The target is the transcription modulator YdgT from Atlantibacter.

Target sequence: MTVQDYLFKFRKINSLESLEKLFDHLNYSLDESEEIINMYRAADHRRAELVSGGRLFDLGQVPKTVWRFVQ

Starting nanobody, numbered sequentially along its chain: QVQLVESGGALVQPGGSLRLSCAASGFTVRTNVIRWYRQAPGKEREWVAGIFSYGTTTKYEDSVKGRFTISRDDARNTVYLQMNSLKPEDTAVYYCAKFGTPPGGEPYAYWGQGTQVTVSS

Predicted starting complex, target first:
Amino acid sequence: MTVQDYLFKFRKINSLESLEKLFDHLNYSLDESEEIINMYRAADHRRAELVSGGRLFDLGQVPKTVWRFVQ
Amino acid sequence: QVQLVESGGALVQPGGSLRLSCAASGFTVRTNVIRWYRQAPGKEREWVAGIFSYGTTTKYEDSVKGRFTISRDDARNTVYLQMNSLKPEDTAVYYCAKFGTPPGGEPYAYWGQGTQVTVSS
């Protein structure tokens, strides 16, 4: 699955709590390195969207200032 | 800096045992998922085992179940792979890995340099 495919999965979720549950599930389920990397990138992108009040950004378009609120 | 250093690889006879170590620095193994992979000559790198953050949850690839055990020593910041009943098909370079990303950074697999395991008569 691509980064965009994983992002669509994460976009069905509207809270950081639910996102982290899905992230943990996928982290346990995936064992191939390319799939894990794509999933991690999508999850980090969705974390940025959720801390921005749920605003959607295209991949690679999250403003630099938003990233300070992710963690 | 995140760093992973594998050690313990050796030449062993079939049926023998080895313990591999993955010494980590720049992060805490207790709060991270650490995975072992291996790459045999002419083959793609394949997942072998994983130990998951907090607690002792472990997973294994089917061909190593019951023979390999992954464990963690939080005080030494080190992950181990105990390999028993070794077979010639276990011959590979073994790598430990951590996955992650800084926020807004490039997600990346952090690999060690690998340790060679050779199982031969």

All structures and binding outcomes here are computed predictions, not measurements.

## Mutant 1: G104A and E106Y

With G104A and E106Y, the binder's predicted hold on the target loosens sharply. In the starting design's CDR3 loop, the backbone of G104 hydrogen-bonds to target D44, and E106 forms a salt bridge with target R41. The mutant cannot be placed reliably on the target. Alanine may restrict the loop's backbone, and tyrosine gives up the negative charge, but their effects cannot be separated. The starting design remains the incumbent, the best so far.

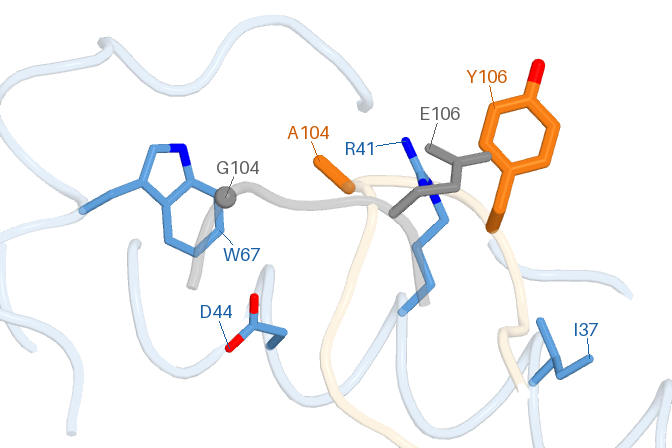
G104A and E106Y overlaid on the incumbent's pose near target I37, R41, D44 and W67, with old side chains gray, new ones orange and target residues blue. Each close-up shows one of several predicted models, with close polar atoms joined by dashes; the text follows the consensus of the predictions, so the two can differ.

## Mutant 2: F99S

Under F99S, the interface is predicted to become much weaker. Binder F99, in CDR3, lays its ring against target S33, I36, I37 and Y40, a largely hydrophobic stretch of helix. Serine is small and polar, so it probably leaves that patch uncovered. No dependable binding arrangement emerges, and F99 stays.

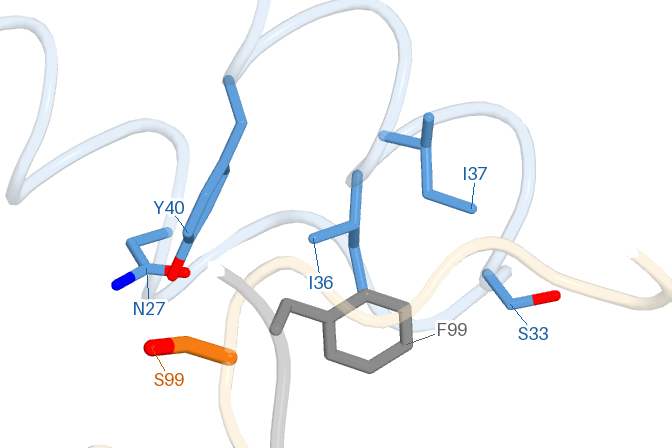
F99S overlaid on the incumbent's pose, with target S33, I36, I37 and Y40.

## Mutant 3: F99Q

With F99Q in place, the modelled target is engaged far worse than by the incumbent. Glutamine has more reach than serine, yet the binder's position is again uncertain. Its polar amide is probably a poor partner for target I36 and I37, which suggests that length alone cannot replace the ring. The mutation is dropped.

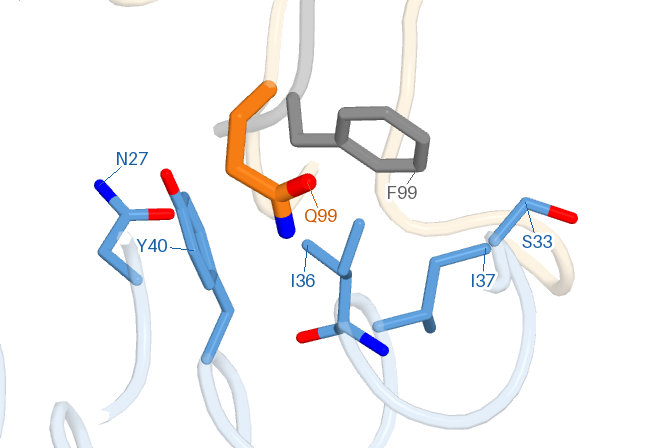
F99Q superimposed on the incumbent's pose, beside target S33, I36, I37 and Y40.

## Mutant 4: F52R

The F52R form of the binder is predicted to grip the target much more tightly, and it becomes the incumbent. Both side chains at this CDR2 position rest against target Y28, so the contact changes lie elsewhere. The backbone of binder T58 gains a hydrogen bond to Y28, and binder T101 goes from packing against target D44 to hydrogen-bonding with it. Binder R35 trades a hydrogen bond to target N27 for one to the backbone of target L30.

Arginine's flat guanidinium group can lie against an aromatic ring, and its charge may suit nearby target D24, although no salt bridge is seen. The whole binder may seat better as a result.

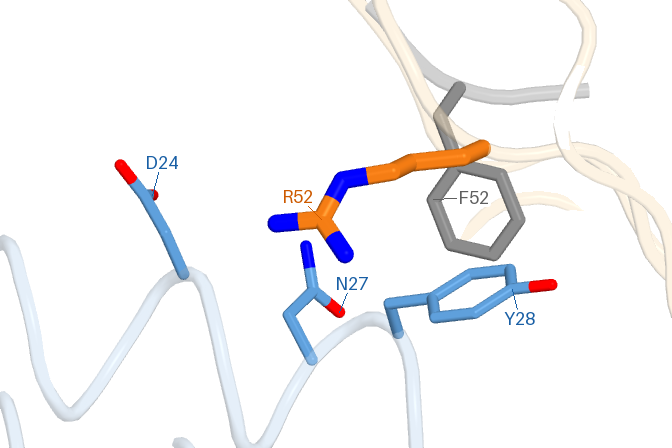
F52R with target D24, N27 and Y28.

## Mutant 5: R52M

The computed binding verdict on R52M: greatly worsened. Methionine still packs against target Y28, but binder T101 reverts from hydrogen-bonding to packing at target D44. New contacts from binder R35 to target N27 and binder P103 to target V70 do not compensate. Since phenylalanine and methionine both trail arginine, hydrophobic contact alone seems insufficient here. R52 is retained.

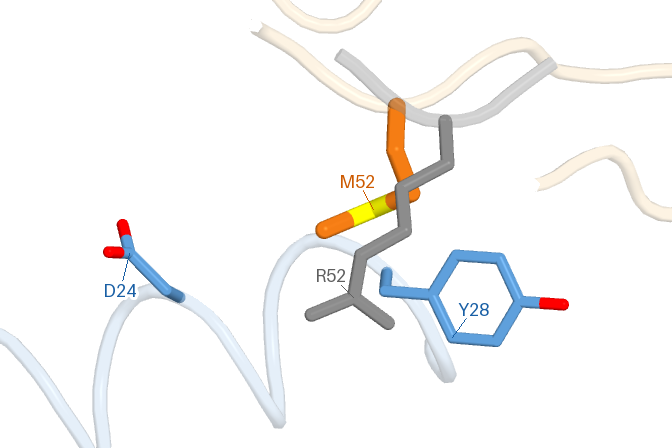
R52M beside target D24 and Y28.

## Mutant 6: V33H

As for V33H, the binder is expected to bind about as well as before. In CDR1, valine touches target N27, whereas histidine leans on target Y28. Binder R35 gains a hydrogen bond to N27 while binder T58 loses its bond to Y28. These exchanges may roughly cancel, and the incumbent keeps V33.

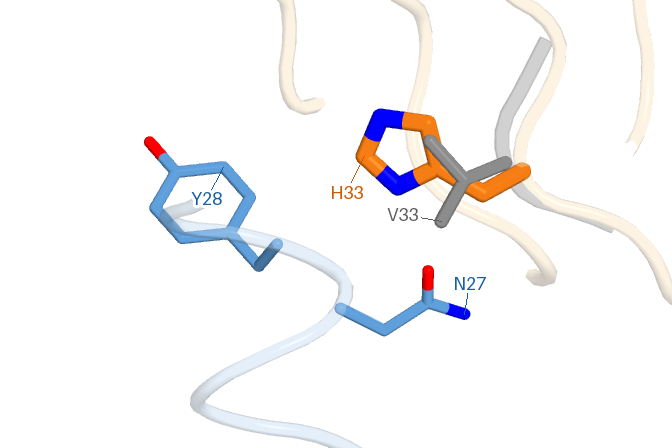
V33H with target N27 and Y28.

## Mutant 7: T58R and F99I

With T58R and F99I, the binder's modelled hold loosens drastically, and neither is kept. The incumbent bonds to target Y28 through the backbone of T58 and covers the patch around target I36 and I37 with F99, but the mutant has no trustworthy placement. Isoleucine is hydrophobic, though its branched shape may not substitute for a broad ring. The earlier F99 mutants make it the natural suspect, without clearing T58R.

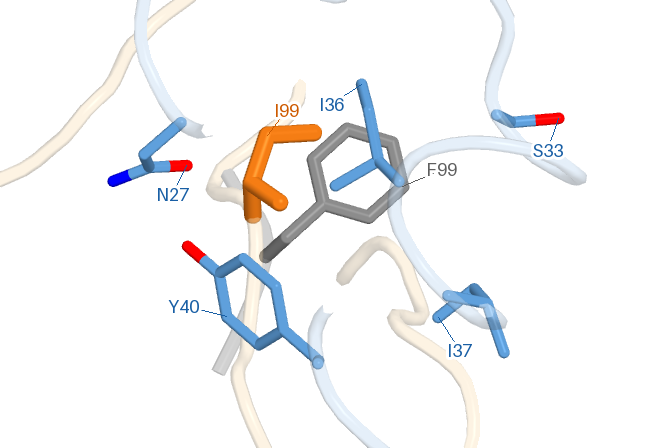
F99I overlaid on the incumbent's pose, facing target S33, I36, I37 and Y40.

## Mutant 8: P107M

Under P107M, the predicted interface becomes neither stronger nor weaker. Proline in CDR3 nestles against target I37, Y40 and R41, while methionine finds no lasting contact. The binder also loses the hydrogen bonds from T58 and T101 and the salt bridge from E106. Gains from binder P103 packing against target W67 and V70, and binder R35 bonding to target N27, may offset this. P107 stays.

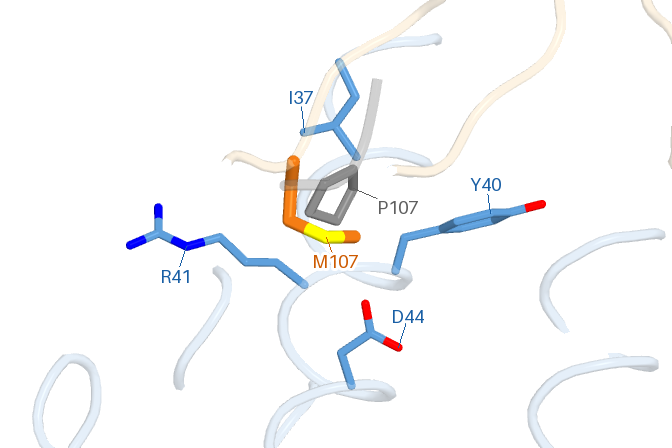
P107M with target I37, Y40, R41 and D44.

## Mutant 9: T101G

With T101G in place, predicted engagement of the target is far worse than the incumbent's. Threonine in CDR3 hydrogen-bonds to target D44. Glycine removes that side chain and frees the backbone, which may also unsettle the loop carrying binder F99. The model finds no convincing complex, and T101 is kept.

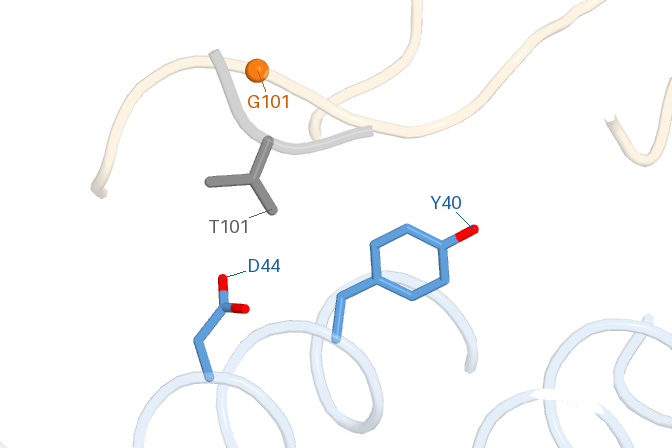
T101G superimposed on the incumbent's pose, near target Y40 and D44.

## Mutant 10: K59R and A109V

The form carrying K59R and A109V grips the target about as tightly in the model. In CDR2, K59 packs against target Y28, hydrogen-bonds to the backbone of target S29 and forms a salt bridge with target D31. Arginine preserves all this, adding a bond to the Y28 backbone and packing against S29. Binder position 109 only grazes target I37 with either side chain.

Among other shifts, binder T101 loses its hydrogen bond to target D44. Extra local contacts need not mean a better design, and neither mutation is carried forward.

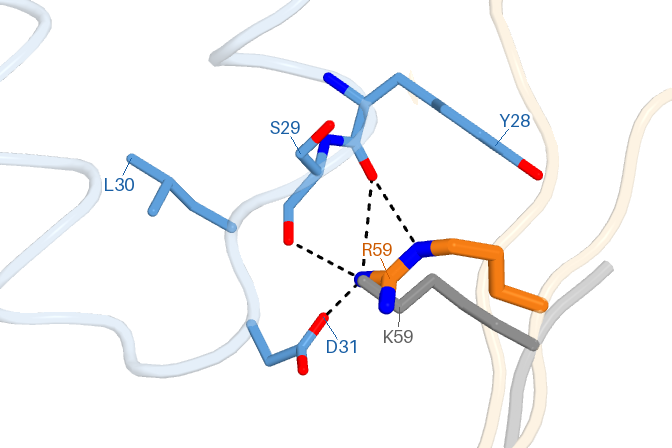
K59R alongside target Y28, S29, L30 and D31.

## Mutant 11: Y108I

The predicted binding verdict on Y108I: improved, making this mutant the incumbent. Both tyrosine and isoleucine at this CDR3 position merely brush target I37. Binder P107 loses its contact with I37, and binder R35 gains a hydrogen bond to target N27. That bond also appears in mutants that bring no benefit, so the contacts do not explain the gain.

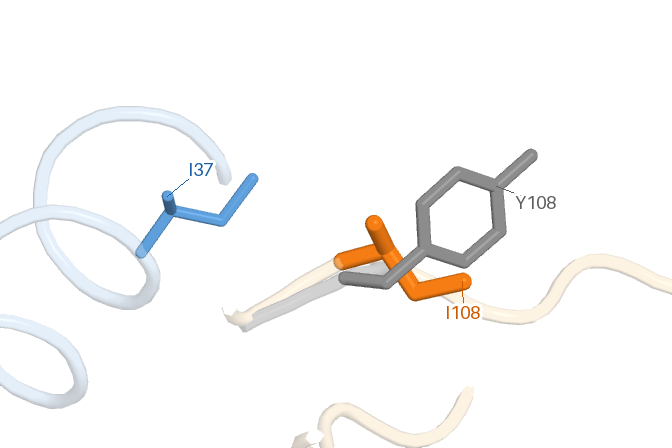
Y108I near target I37.

## Mutant 12: T101A

As for T101A, the binder ends up with worse predicted binding, so T101 stays. Alanine lacks the hydroxyl that bonds to target D44 and scarcely reaches that residue. No other contact changes, which points to the lost hydrogen bond as the cost. The penalty is milder than glycine's on the previous incumbent, perhaps because alanine better preserves the loop's shape.

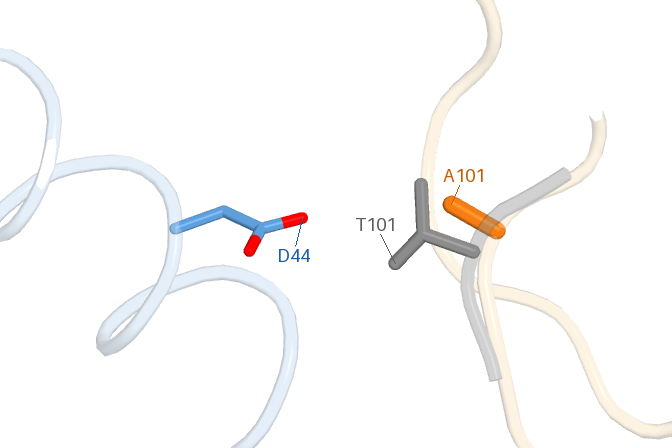
T101A beside target D44.

## Mutant 13: T57H and F99Q

With T57H and F99Q, the computed hold on the target loosens severely. Binder T57 normally lies against target Y28, and F99 against the helix bearing target I36 and I37, but this mutant settles into no reliable position. F99Q is already very costly alone and could account for the result, so little can be learned about T57H. Both are discarded.

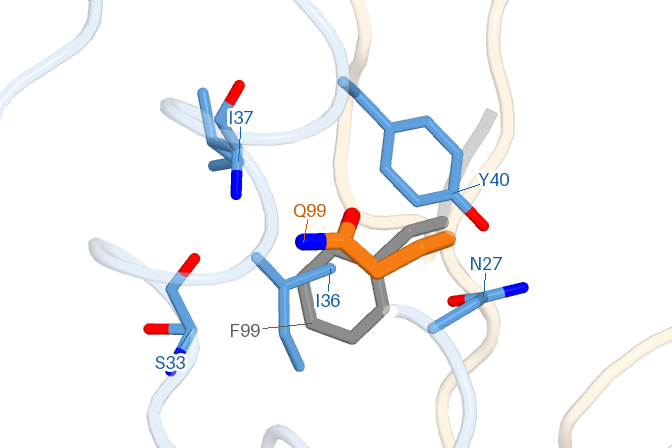
F99Q overlaid on the incumbent's pose, among target N27, S33, I36, I37 and Y40.

## Mutant 14: V33D

Under V33D, the interface is expected to become weaker. Valine's packing against target N27 gives way to a hydrogen bond from aspartate to the same residue. A carboxylate must shed water to enter an interface, and this bond may not repay that cost. Histidine is tolerated here, so the trouble is more plausibly negative charge than polarity itself. V33 remains.

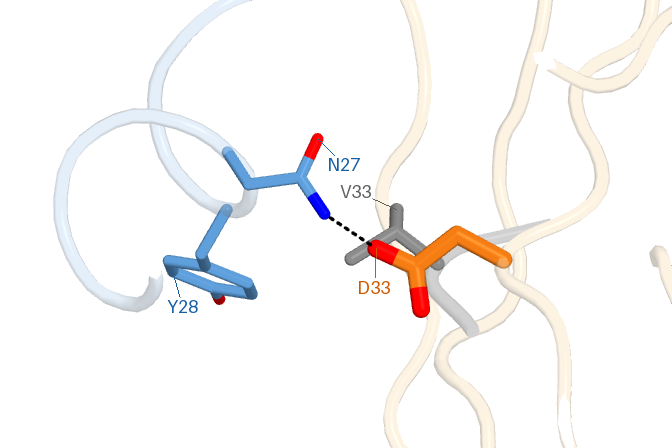
V33D with target N27 and Y28.

## Mutant 15: R35M and R52W

With R35M and R52W in place, the target is predicted to be engaged far less well than by the incumbent. In CDR1, R35 hydrogen-bonds to the backbones of target N27 and L30 and to the N27 side chain, and it packs against target I36. Methionine cannot donate those bonds, while tryptophan replaces the favored arginine beside target Y28. The mutant's placement is unresolved, and either mutation could be responsible. Both arginines stay.

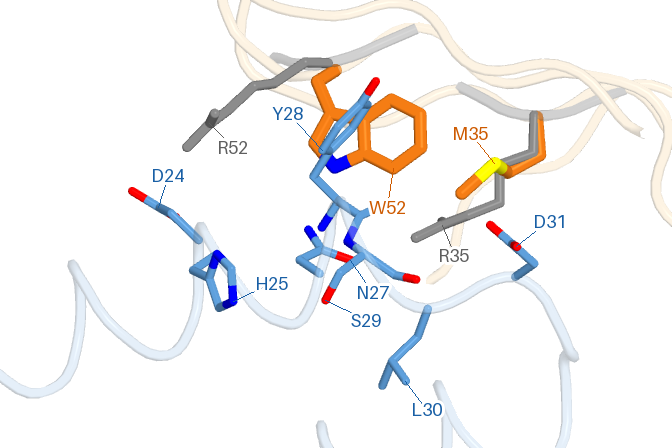
R35M and R52W superimposed on the incumbent's pose, with target D24, N27, Y28 and L30.

## Mutant 16: K59H and F99H

The form with K59H and F99H has a much weaker predicted grip and is set aside. No well-defined complex emerges, so any explanation rests on the old contacts. Histidine is shorter than lysine and mostly neutral, making it unlikely to keep the salt bridge to target D31. At binder position 99 it offers a ring, but a smaller, more polar one for target I36 and I37. Neither effect is isolated.

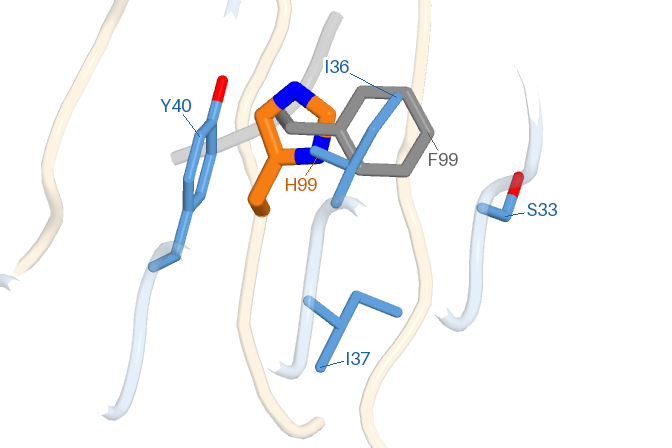
F99H with target S33, I36, I37 and Y40.

## Mutant 17: T57D and I108K

The modelled binding verdict on T57D with I108K: improved, and both are carried forward. Aspartate packs against target Y28 as threonine does, and lysine, like isoleucine, only skims target I37. These unchanged contacts leave the gain unexplained. Charged side chains may suit partly exposed positions, but neither mutation can be credited alone.

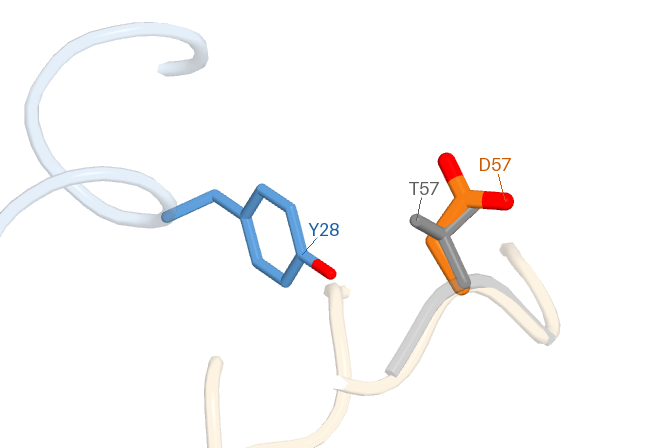
T57D beside target Y28.

## What this target wants from a binder

The best design overall is mutant 17, which differs from the start by F52R, T57D and Y108K and is predicted to bind far better.

Its sequence: QVQLVESGGALVQPGGSLRLSCAASGFTVRTNVIRWYRQAPGKEREWVAGIRSYGTDTKYEDSVKGRFTISRDDARNTVYLQMNSLKPEDTAVYYCAKFGTPPGGEPKAYWGQGTQVTVSS

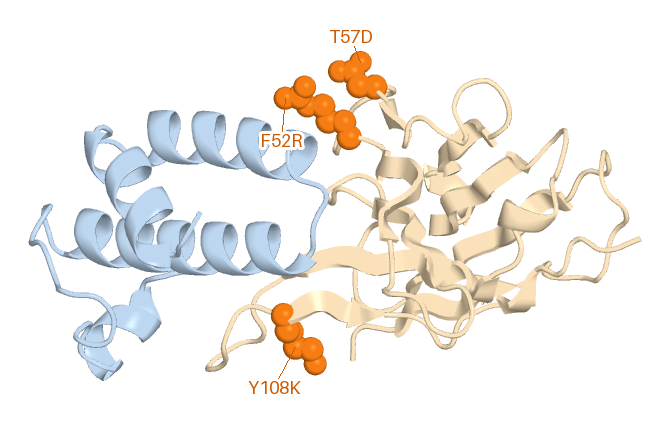
The whole final complex, with the target pale blue, the binder pale orange and the side chains that differ from the start as orange spheres.

The predictions favor a broad hydrophobic ring at binder position 99, covering target S33, I36, I37 and Y40. Every mutant lacking F99 fares far worse, although only serine and glutamine are tested alone. Nearby, they favor a hydrogen-bond donor such as T101 facing target D44. Binder E106 and P107 also meet this helix, but one mutant loses the salt bridge and the proline's packing without a clear penalty.

Around target N27 to D31, the predictions favor long, positively charged binder side chains: arginine at 52 against target Y28, and lysine or arginine at 59 paired with target D31. Binder R35 supplies a network of hydrogen bonds there, though it is never mutated alone. Framework residues Y37 and W47 of the binder also contact target D31 and remain untested. D57 and K108 are favored as a pair, even though position 108 hardly meets the target.

On this evidence, a binder should avoid small or polar side chains at 99, purely hydrophobic ones at 52, loss of the hydroxyl at 101 and a negative charge at 33.